# Substitutions in a minibinder against a DUF6883 domain

A tyrosine sits on a helix of the target, a DUF6883 domain-containing protein from the Terrabacteria group. A valine, a phenylalanine and a glutamine follow on the same helix, and a loop rich in basic residues lies nearby.

Target sequence: MIGRLPNAERAVIEPRKLRDYALNLDHSSGGYKAVFFGQMGFRRDEWQQLEQAIRAQHLIHPAKPGKPSAHGTKYTITAPLQGPSGAPRQVTTVWIVRFESDVPELVTIEPAPRKKG

The 93-residue minibinder faces this site with its second and fourth helices.

Starting binder sequence: NPPPDSRAGYEARRARIAEIAAAPKRTEEERLAAIREIEELLLHLVLFRPYNRNAMSFEELMRDLEEIEEEVKDLPEVLENIESLKRFTRARQ

Predicted starting complex, target first:
């Protein structure tokens, strides 16, 4: 059985990952993420709502460990996320737990494909 | 996928949605793949306006979304997505 993200309650989410990428419509490579999260009701100037949604809703789901790398172990969570508006949407978060640390740190967040049921 | 940066890119995505919508979907797997591809294209289609502020009016985008709604009327998942994209777009008006 795949467990939860290690030390999920202590996970680090750098504000720039949300404010300056995932919710930044003007970001050259990540603007589509801002459209996606925006249609769920998340706003750049209230990026903390997305952080709170990740912590409350997403980190409770199983985290799939990846192969160990030179910098640590990555974990992937794909699960529904409910925004301020609309139906829940499938979202993928990627986390890293570095060898010199015991807490996960957010690498990226992105839309995930719609799935059955 | 890179952000849209040209009218030709917008038109190509718009045309691709029409192609996928019109194509036969013989299995549920094909239907779901069509939905996922159309939804991804819609994200980038809607993104064209913010990157090209002077090239497309709000009204033009809304007309294109309404046209797409007719093309995908047999795909209720896409209709729901378009409605939420219209709400997002109106909120940014």
């Amino acid at each position: 059985m795949i467990g939860r993200l290690p030390n999920a309650e202590r996970a680090v989410i750098e504000p720039r990952k949300l404010r300056d990428y995932a919710l930044n419509l003007d970001h050259s490579s990540g603007g589509y993420k801002a459209v996606f999260f925006g249609q769920m009701g998340f706003r750049r100037d209230e990026w903390q709502q997305l952080e709170q949604a990740i912590r409350a809703q997403h980190l409770i789901h199983p985290a799939k460990p990846g192969k160990p790398s030179a910098h640590g172990t990555k974990y992937t969570i794909t699960a529904p996320l409910q925004g301020p508006s609309g139906a829940p949407r499938q979202v993928t978060t990627v986390w890293i737990v570095r060898f010199e640390s015991d807490v996960p740190e957010l690498v990226t967040i992105e839309p995930a494909p719609r799935k059955k049921g | 996928n890179p952000p849209p940066d040209s009218r030709a890119g917008y038109e190509a995505r718009r045309a691709r949605i029409a192609e996928i919508a019109a194509a036969p979907k013989r299995t549920e797997e094909e239907r779901l793949a069509a939905i996922r591809e159309i939804e991804e294209l819609l994200l980038h289609l809607v993104l064209f306006r913010p990157y090209n502020r002077n090239a497309m009016s709000f009204e033009e985008l809304m007309r294109d979304l309404e046209e797409i709604e007719e093309e995908v009327k047999d795909l209720p998942e896409v209709l729901e997505n378009i409605e939420s994209l219209k709400r997002f777009t109106r909120a940014r008006q």

Every structure and binding outcome described here is computed rather than measured. Each step makes one substitution in the running best, initially the starting design, and compares the variant with it.

## Step 1: F88H

Binder Phe88, on helix 4, rests against target Val35, Gly38 and Gln39. In a phrase, the prediction for F88H is far worse. The variant has no reliable placement on the target and is set aside. Histidine keeps a flat ring, but it is smaller and more polar, which probably suits this patch poorly.

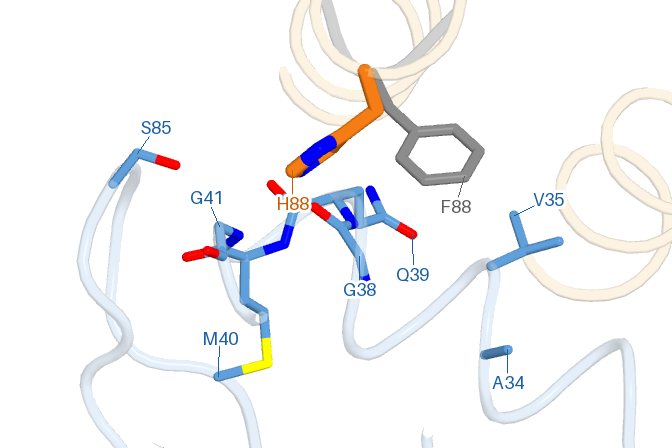
F88H laid onto the earlier pose, with the old side chain gray, the new one orange, and target residues including Val35, Gly38 and Gln39 blue. These views use one predicted model apiece and draw its polar contacts as dashes; the text counts only contacts that most of the models share.

## Step 2: S84N

Binder Ser84, on helix 4, hydrogen bonds to target Gln39. The S84N form is predicted to grip the target less tightly and is not kept.

Asn84 lies against target Gln39 and Gly41, and hydrogen bonds to target Ser85 and the Gln39 backbone. The binder also shifts. Its Glu39 gains a backbone hydrogen bond with target Gln39 and a salt bridge to target Arg89, while its Glu40 bonds to target Tyr32. However, binder Leu32, Arg36 and Tyr51 lose their respective contacts with target Lys116, Pro113 and the Leu25 backbone. These losses may outweigh the gains.

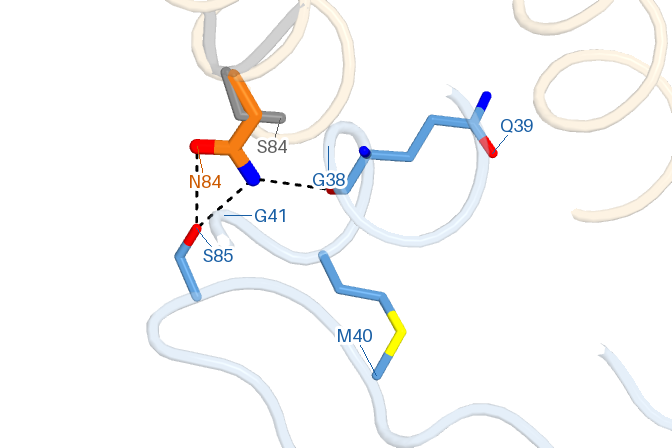
S84N near target Gln39, Gly41 and Ser85, with the old binder laid onto the new pose.

## Step 3: N1D

Binder Asn1, in the terminal loop, makes no lasting contact with the target. The computed change in binding for N1D is a large decrease, and no dependable complex emerges. The substitution adds negative charge, but the contacts do not explain the result.

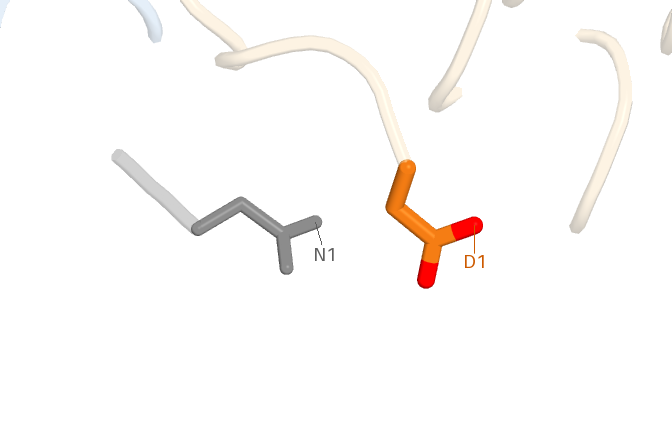
N1D laid onto the earlier pose, with no target residue close enough to draw.

## Step 4: Y51R

Binder Tyr51, on helix 2, touches target Asp26 and hydrogen bonds to the backbone of target Leu25 and His27. Y51R is expected to lower affinity sharply, and the binder's position becomes uncertain. Although arginine could pair with an aspartate, its flexible chain probably cannot replace a rigid ring holding a hydroxyl against this loop.

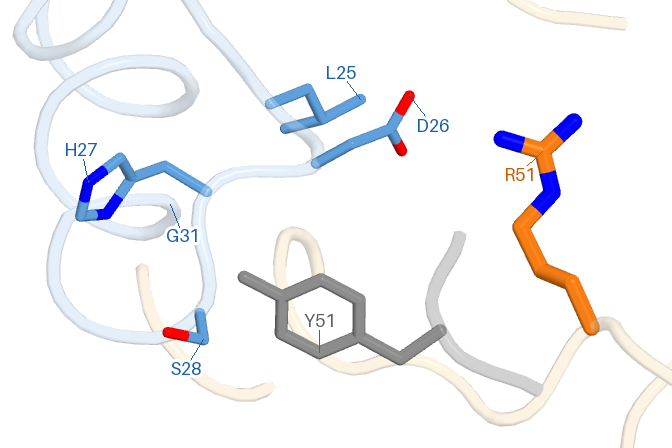
Y51R laid onto the earlier pose beside target Leu25, Asp26 and His27.

## Step 5: E80V

Binder Glu80, on helix 4, only grazes target Ala87. The E80V variant is predicted to be a much worse binder than the running best, with no settled placement. Valine branches close to the backbone and favors helices less than glutamate does, so the cost may arise within the binder.

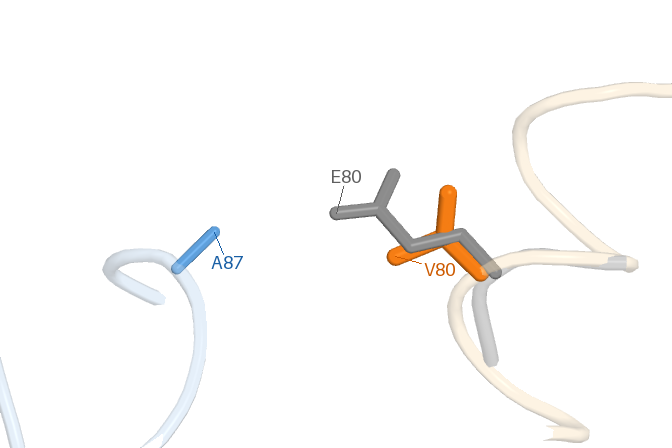
E80V laid onto the earlier pose near target Ala87.

## Step 6: F88L

Leucine replaces the binder ring that covers target Val35, Gly38 and Gln39. With F88L in place, the binder falls far below the running best in the predictions, and its contacts cannot be assigned. Since leucine is also nonpolar, hydrophobicity alone seems insufficient here.

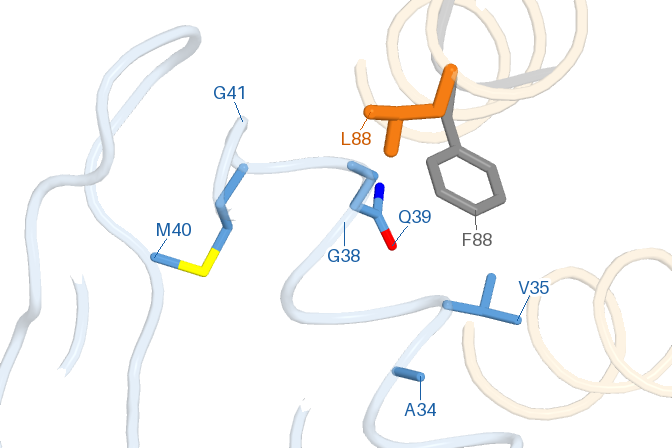
F88L laid onto the earlier pose against target Val35, Gly38 and Gln39.

## Step 7: H44E

Binder His44, on helix 2, leans on target Tyr32. Put briefly, the computed verdict on H44E is much worse. No convincing bound arrangement appears. A histidine ring can lie against an aromatic neighbor, whereas a charged carboxylate probably prefers to remain in water.

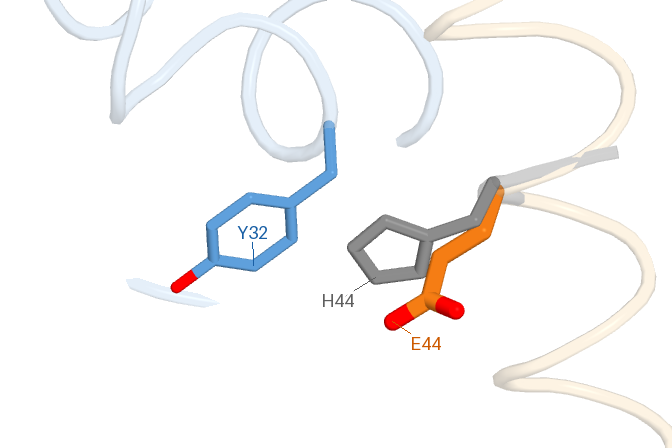
H44E laid onto the earlier pose beside target Tyr32.

## Step 8: E77P

Binder Glu77, on helix 4, lies against target Arg114. The E77P form is predicted to hold the target far less tightly, and its placement is unresolved. Proline removes a negative charge beside the arginine and restricts the backbone, and either effect could contribute.

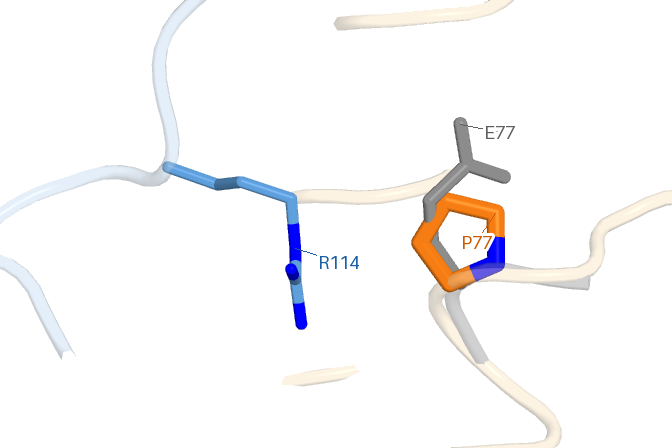
E77P laid onto the earlier pose beside target Arg114.

## Step 9: E28Q

Binder Glu28, on helix 2, brushes target Lys116. For E28Q, modelled binding drops steeply, leaving no trustworthy complex. The neutral amide may weaken attraction to the basic loop, though so slight a contact hardly explains the size of the loss.

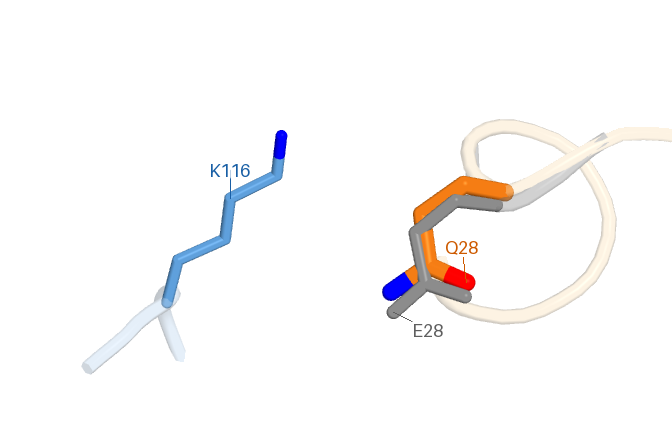
E28Q laid onto the earlier pose near target Lys116.

## Step 10: E80D

This substitution shortens binder Glu80, which just reaches target Ala87, while keeping its charge. E80D is expected to reduce affinity greatly, and the variant cannot be placed reliably. Aspartate, like valine, is a poorer helix former than glutamate, so a less stable helix 4 would fit both results.

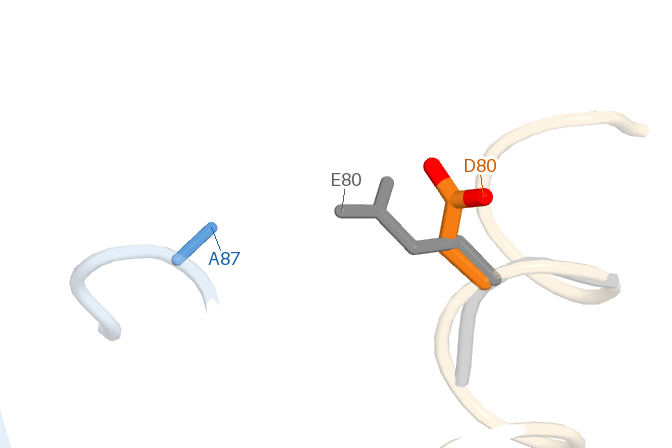
E80D laid onto the earlier pose near target Ala87.

## Step 11: R92V

Binder Arg92, at the end of helix 4, rests on target Leu25. Against this target, R92V is computed to be a far poorer binder than the running best, without a well-defined position. Valine's branching may sit badly at this helix end, but the contacts establish no cause.

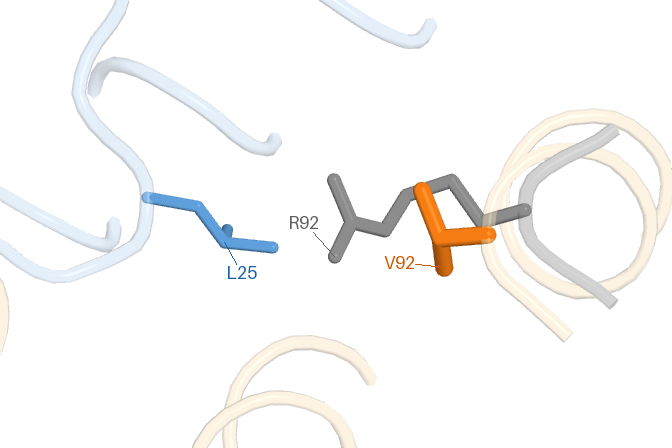
R92V laid onto the earlier pose beside target Leu25.

## Step 12: F88S

A small hydroxyl-bearing side chain replaces binder Phe88 opposite target Val35, Gly38 and Gln39. Carrying F88S, the binder is predicted to underperform the running best by a wide margin, and no clear pose emerges. Taken together, histidine, leucine and serine suggest that this position needs a broad, nonpolar ring, perhaps to fill the space beside the target's glycine.

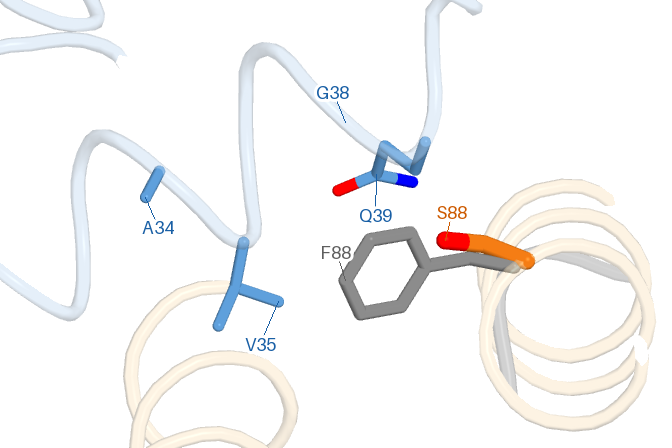
F88S laid onto the earlier pose opposite target Val35, Gly38 and Gln39.

## Step 13: I35Q

Binder Ile35, on helix 2, makes only glancing contact with target Arg114. In short, the prediction for I35Q is far worse, with the bound arrangement uncertain. The target contact does not explain this, although a polar glutamine might disturb the binder's own packing. The starting design remains the running best.

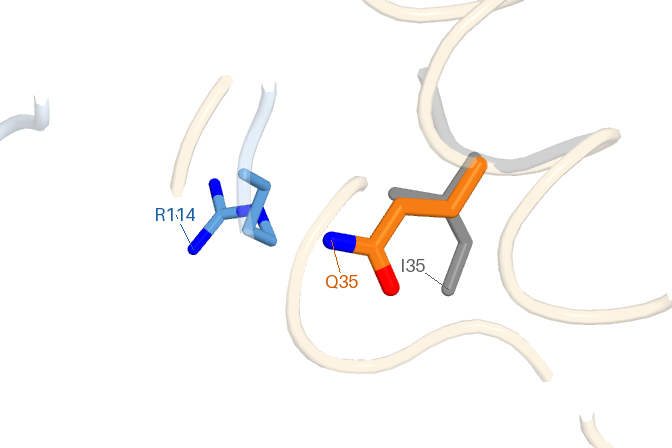
I35Q laid onto the earlier pose near target Arg114.

## Step 14: R36N

Binder Arg36, on helix 2, lies along target Pro113 and Arg114. The R36N form is predicted to grip the target far more tightly, and it becomes the running best.

Asn36 keeps both contacts and adds a hydrogen bond to the backbone of target Arg114. Binder Leu32 now touches that arginine as well. The short amide probably helps hold the loop in place, and removing a positive charge may ease repulsion from target Arg114, Lys115 and Lys116.

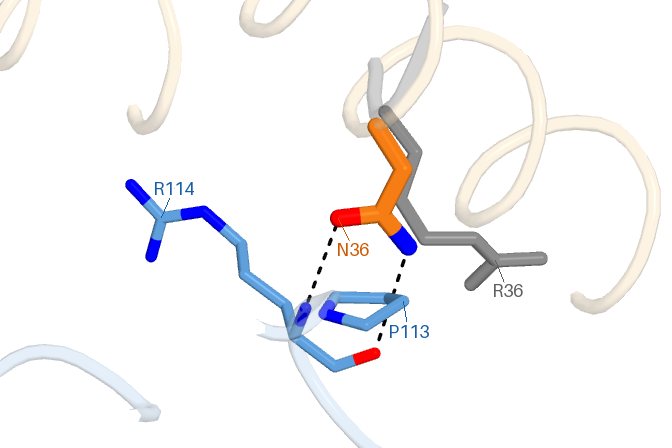
R36N beside target Pro113 and Arg114.

## Step 15: S84E

In the running best, which now carries R36N, binder Ser84 only skims target Gln39 and Arg89. The computed change in binding for S84E is essentially none, so serine stays.

Glu84 forms a salt bridge with target Arg89, touches target Gly86 and hydrogen bonds to the backbone of target Ala87. Meanwhile, binder Phe88 loses contact with target Gln39. That loss, along with the cost of drawing a carboxylate out of water, may cancel the gains.

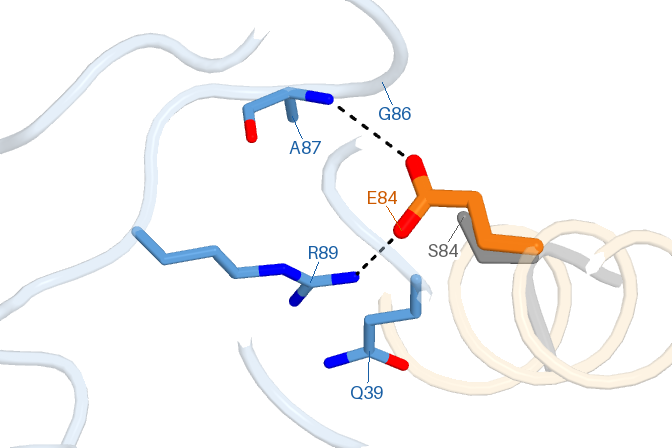
S84E among target Gln39, Gly86, Ala87 and Arg89.

## Step 16: L47A

Binder Leu47, on helix 2, presses against target Leu25, Gly31, Tyr32 and Val35. L47A is expected to raise affinity, and it joins R36N in the running best.

Ala47 touches only target Gly31 and Tyr32, but binder Leu43 now reaches target Pro111, and binder Ser84 hydrogen bonds to target Gln39. A methyl group may let the helices settle more comfortably on the target. A substitution can thus give up contacts of its own while allowing others elsewhere.

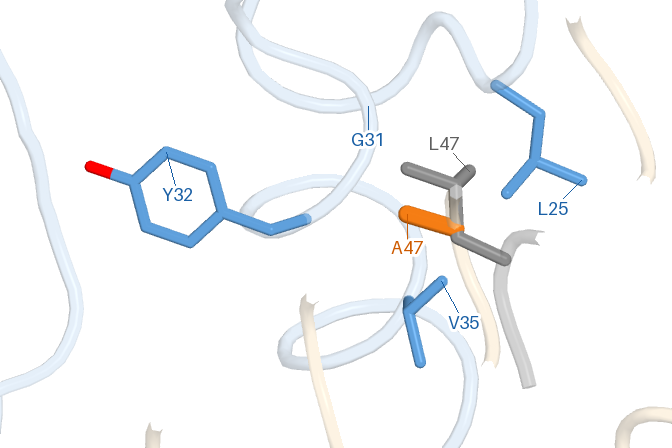
L47A opposite target Leu25, Gly31, Tyr32 and Val35.

## Step 17: V46D

Binder Val46, on helix 2, meets target Val35. The V46D variant is predicted to be a far worse binder than the running best and is dropped.

Asp46 makes no steady contact with the target. Binder Asn81 and Ser84 lose their respective hydrogen bonds to target Arg89 and Gln39, although Ser84 still rests against the glutamine. Binder Glu39 gains a salt bridge to target Arg89, and binder Tyr51 bonds to the backbone of target Ser28. These additions apparently cannot repay the cost of putting a charge beside a nonpolar surface.

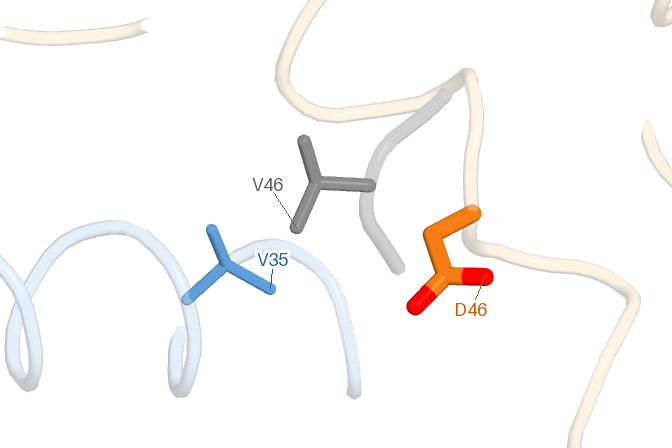
V46D beside target Val35.

## Step 18: E40M

Binder Glu40, on helix 2, has no persistent partner on the target. With E40M in place, the binder roughly matches the running best in predicted binding, and glutamate is retained. Met40 lies against target Tyr32, a reasonable pairing of sulfur and aromatic ring, but the contact seems to bring little net benefit.

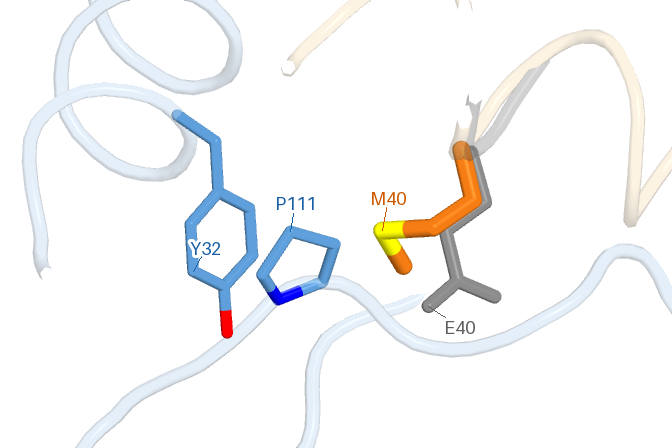
E40M near target Tyr32 and Pro111.

## Step 19: R92N

Binder Arg92 still rests on target Leu25. In a word, the prediction for R92N is neutral, and arginine stays. Asn92 keeps the contact, while binder Phe88 loses touch with target Gln39. Arginine's length and charge therefore seem dispensable here. Valine's earlier result may reflect its shape or the less tolerant starting design.

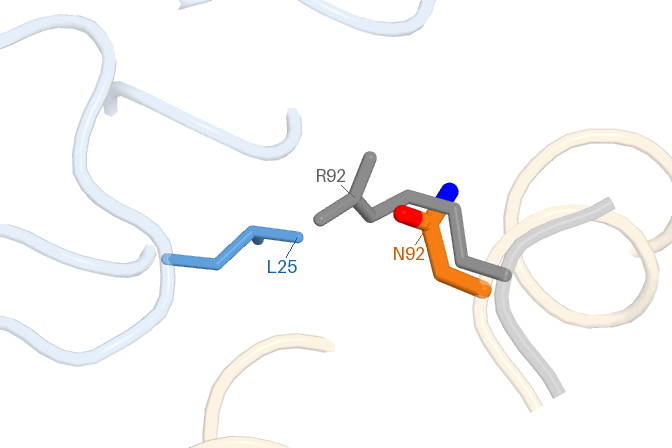
R92N beside target Leu25.

## The final design and its interface

The best design overall carries R36N and L47A. It is predicted to bind far better than the start, and its interface is modelled with confidence.

Final binder sequence: NPPPDSRAGYEARRARIAEIAAAPKRTEEERLAAINEIEELLLHLVAFRPYNRNAMSFEELMRDLEEIEEEVKDLPEVLENIESLKRFTRARQ

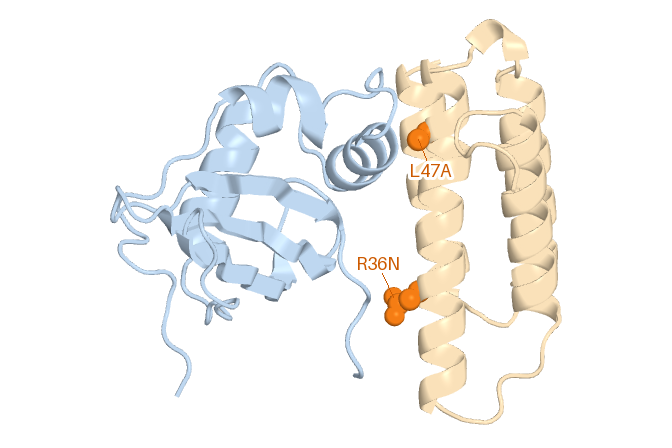
The whole final complex, with the target pale blue, the binder pale orange, and the substituted Asn36 and Ala47 side chains as orange spheres.

The predictions favor a largely nonpolar face against the target helix that bears Tyr32, Val35 and Phe36. Binder Leu43 and Val46 supply hydrophobic side chains, His44 offers a ring to the tyrosine, and a small alanine is preferred to leucine at position 47. On helix 4, binder Phe88 spans target Leu25, Val35, Gly38 and Gln39, and its large aromatic ring is favored over every replacement tried.

Around this center, the predictions favor a short, neutral amide at binder position 36, bonding to the backbone of target Arg114. Binder Glu39 forms a salt bridge with that arginine, and binder Glu77 lies against it. The binder's polar Asn81 and Ser84 hydrogen bond to target Gln39, while its Tyr51 sets a ring against target Asp26 and Ser28.

The predictions disfavor acidic residues at binder positions 44 and 46, arginine at 36 and 51, proline at 77, and poor helix formers at 80. Extra contacts from positions 40 and 84 bring no computed gain. Most of the large losses arise in the starting design, where even a substitution away from the interface leaves the pose uncertain, so they may overstate how strict those positions are in the final binder.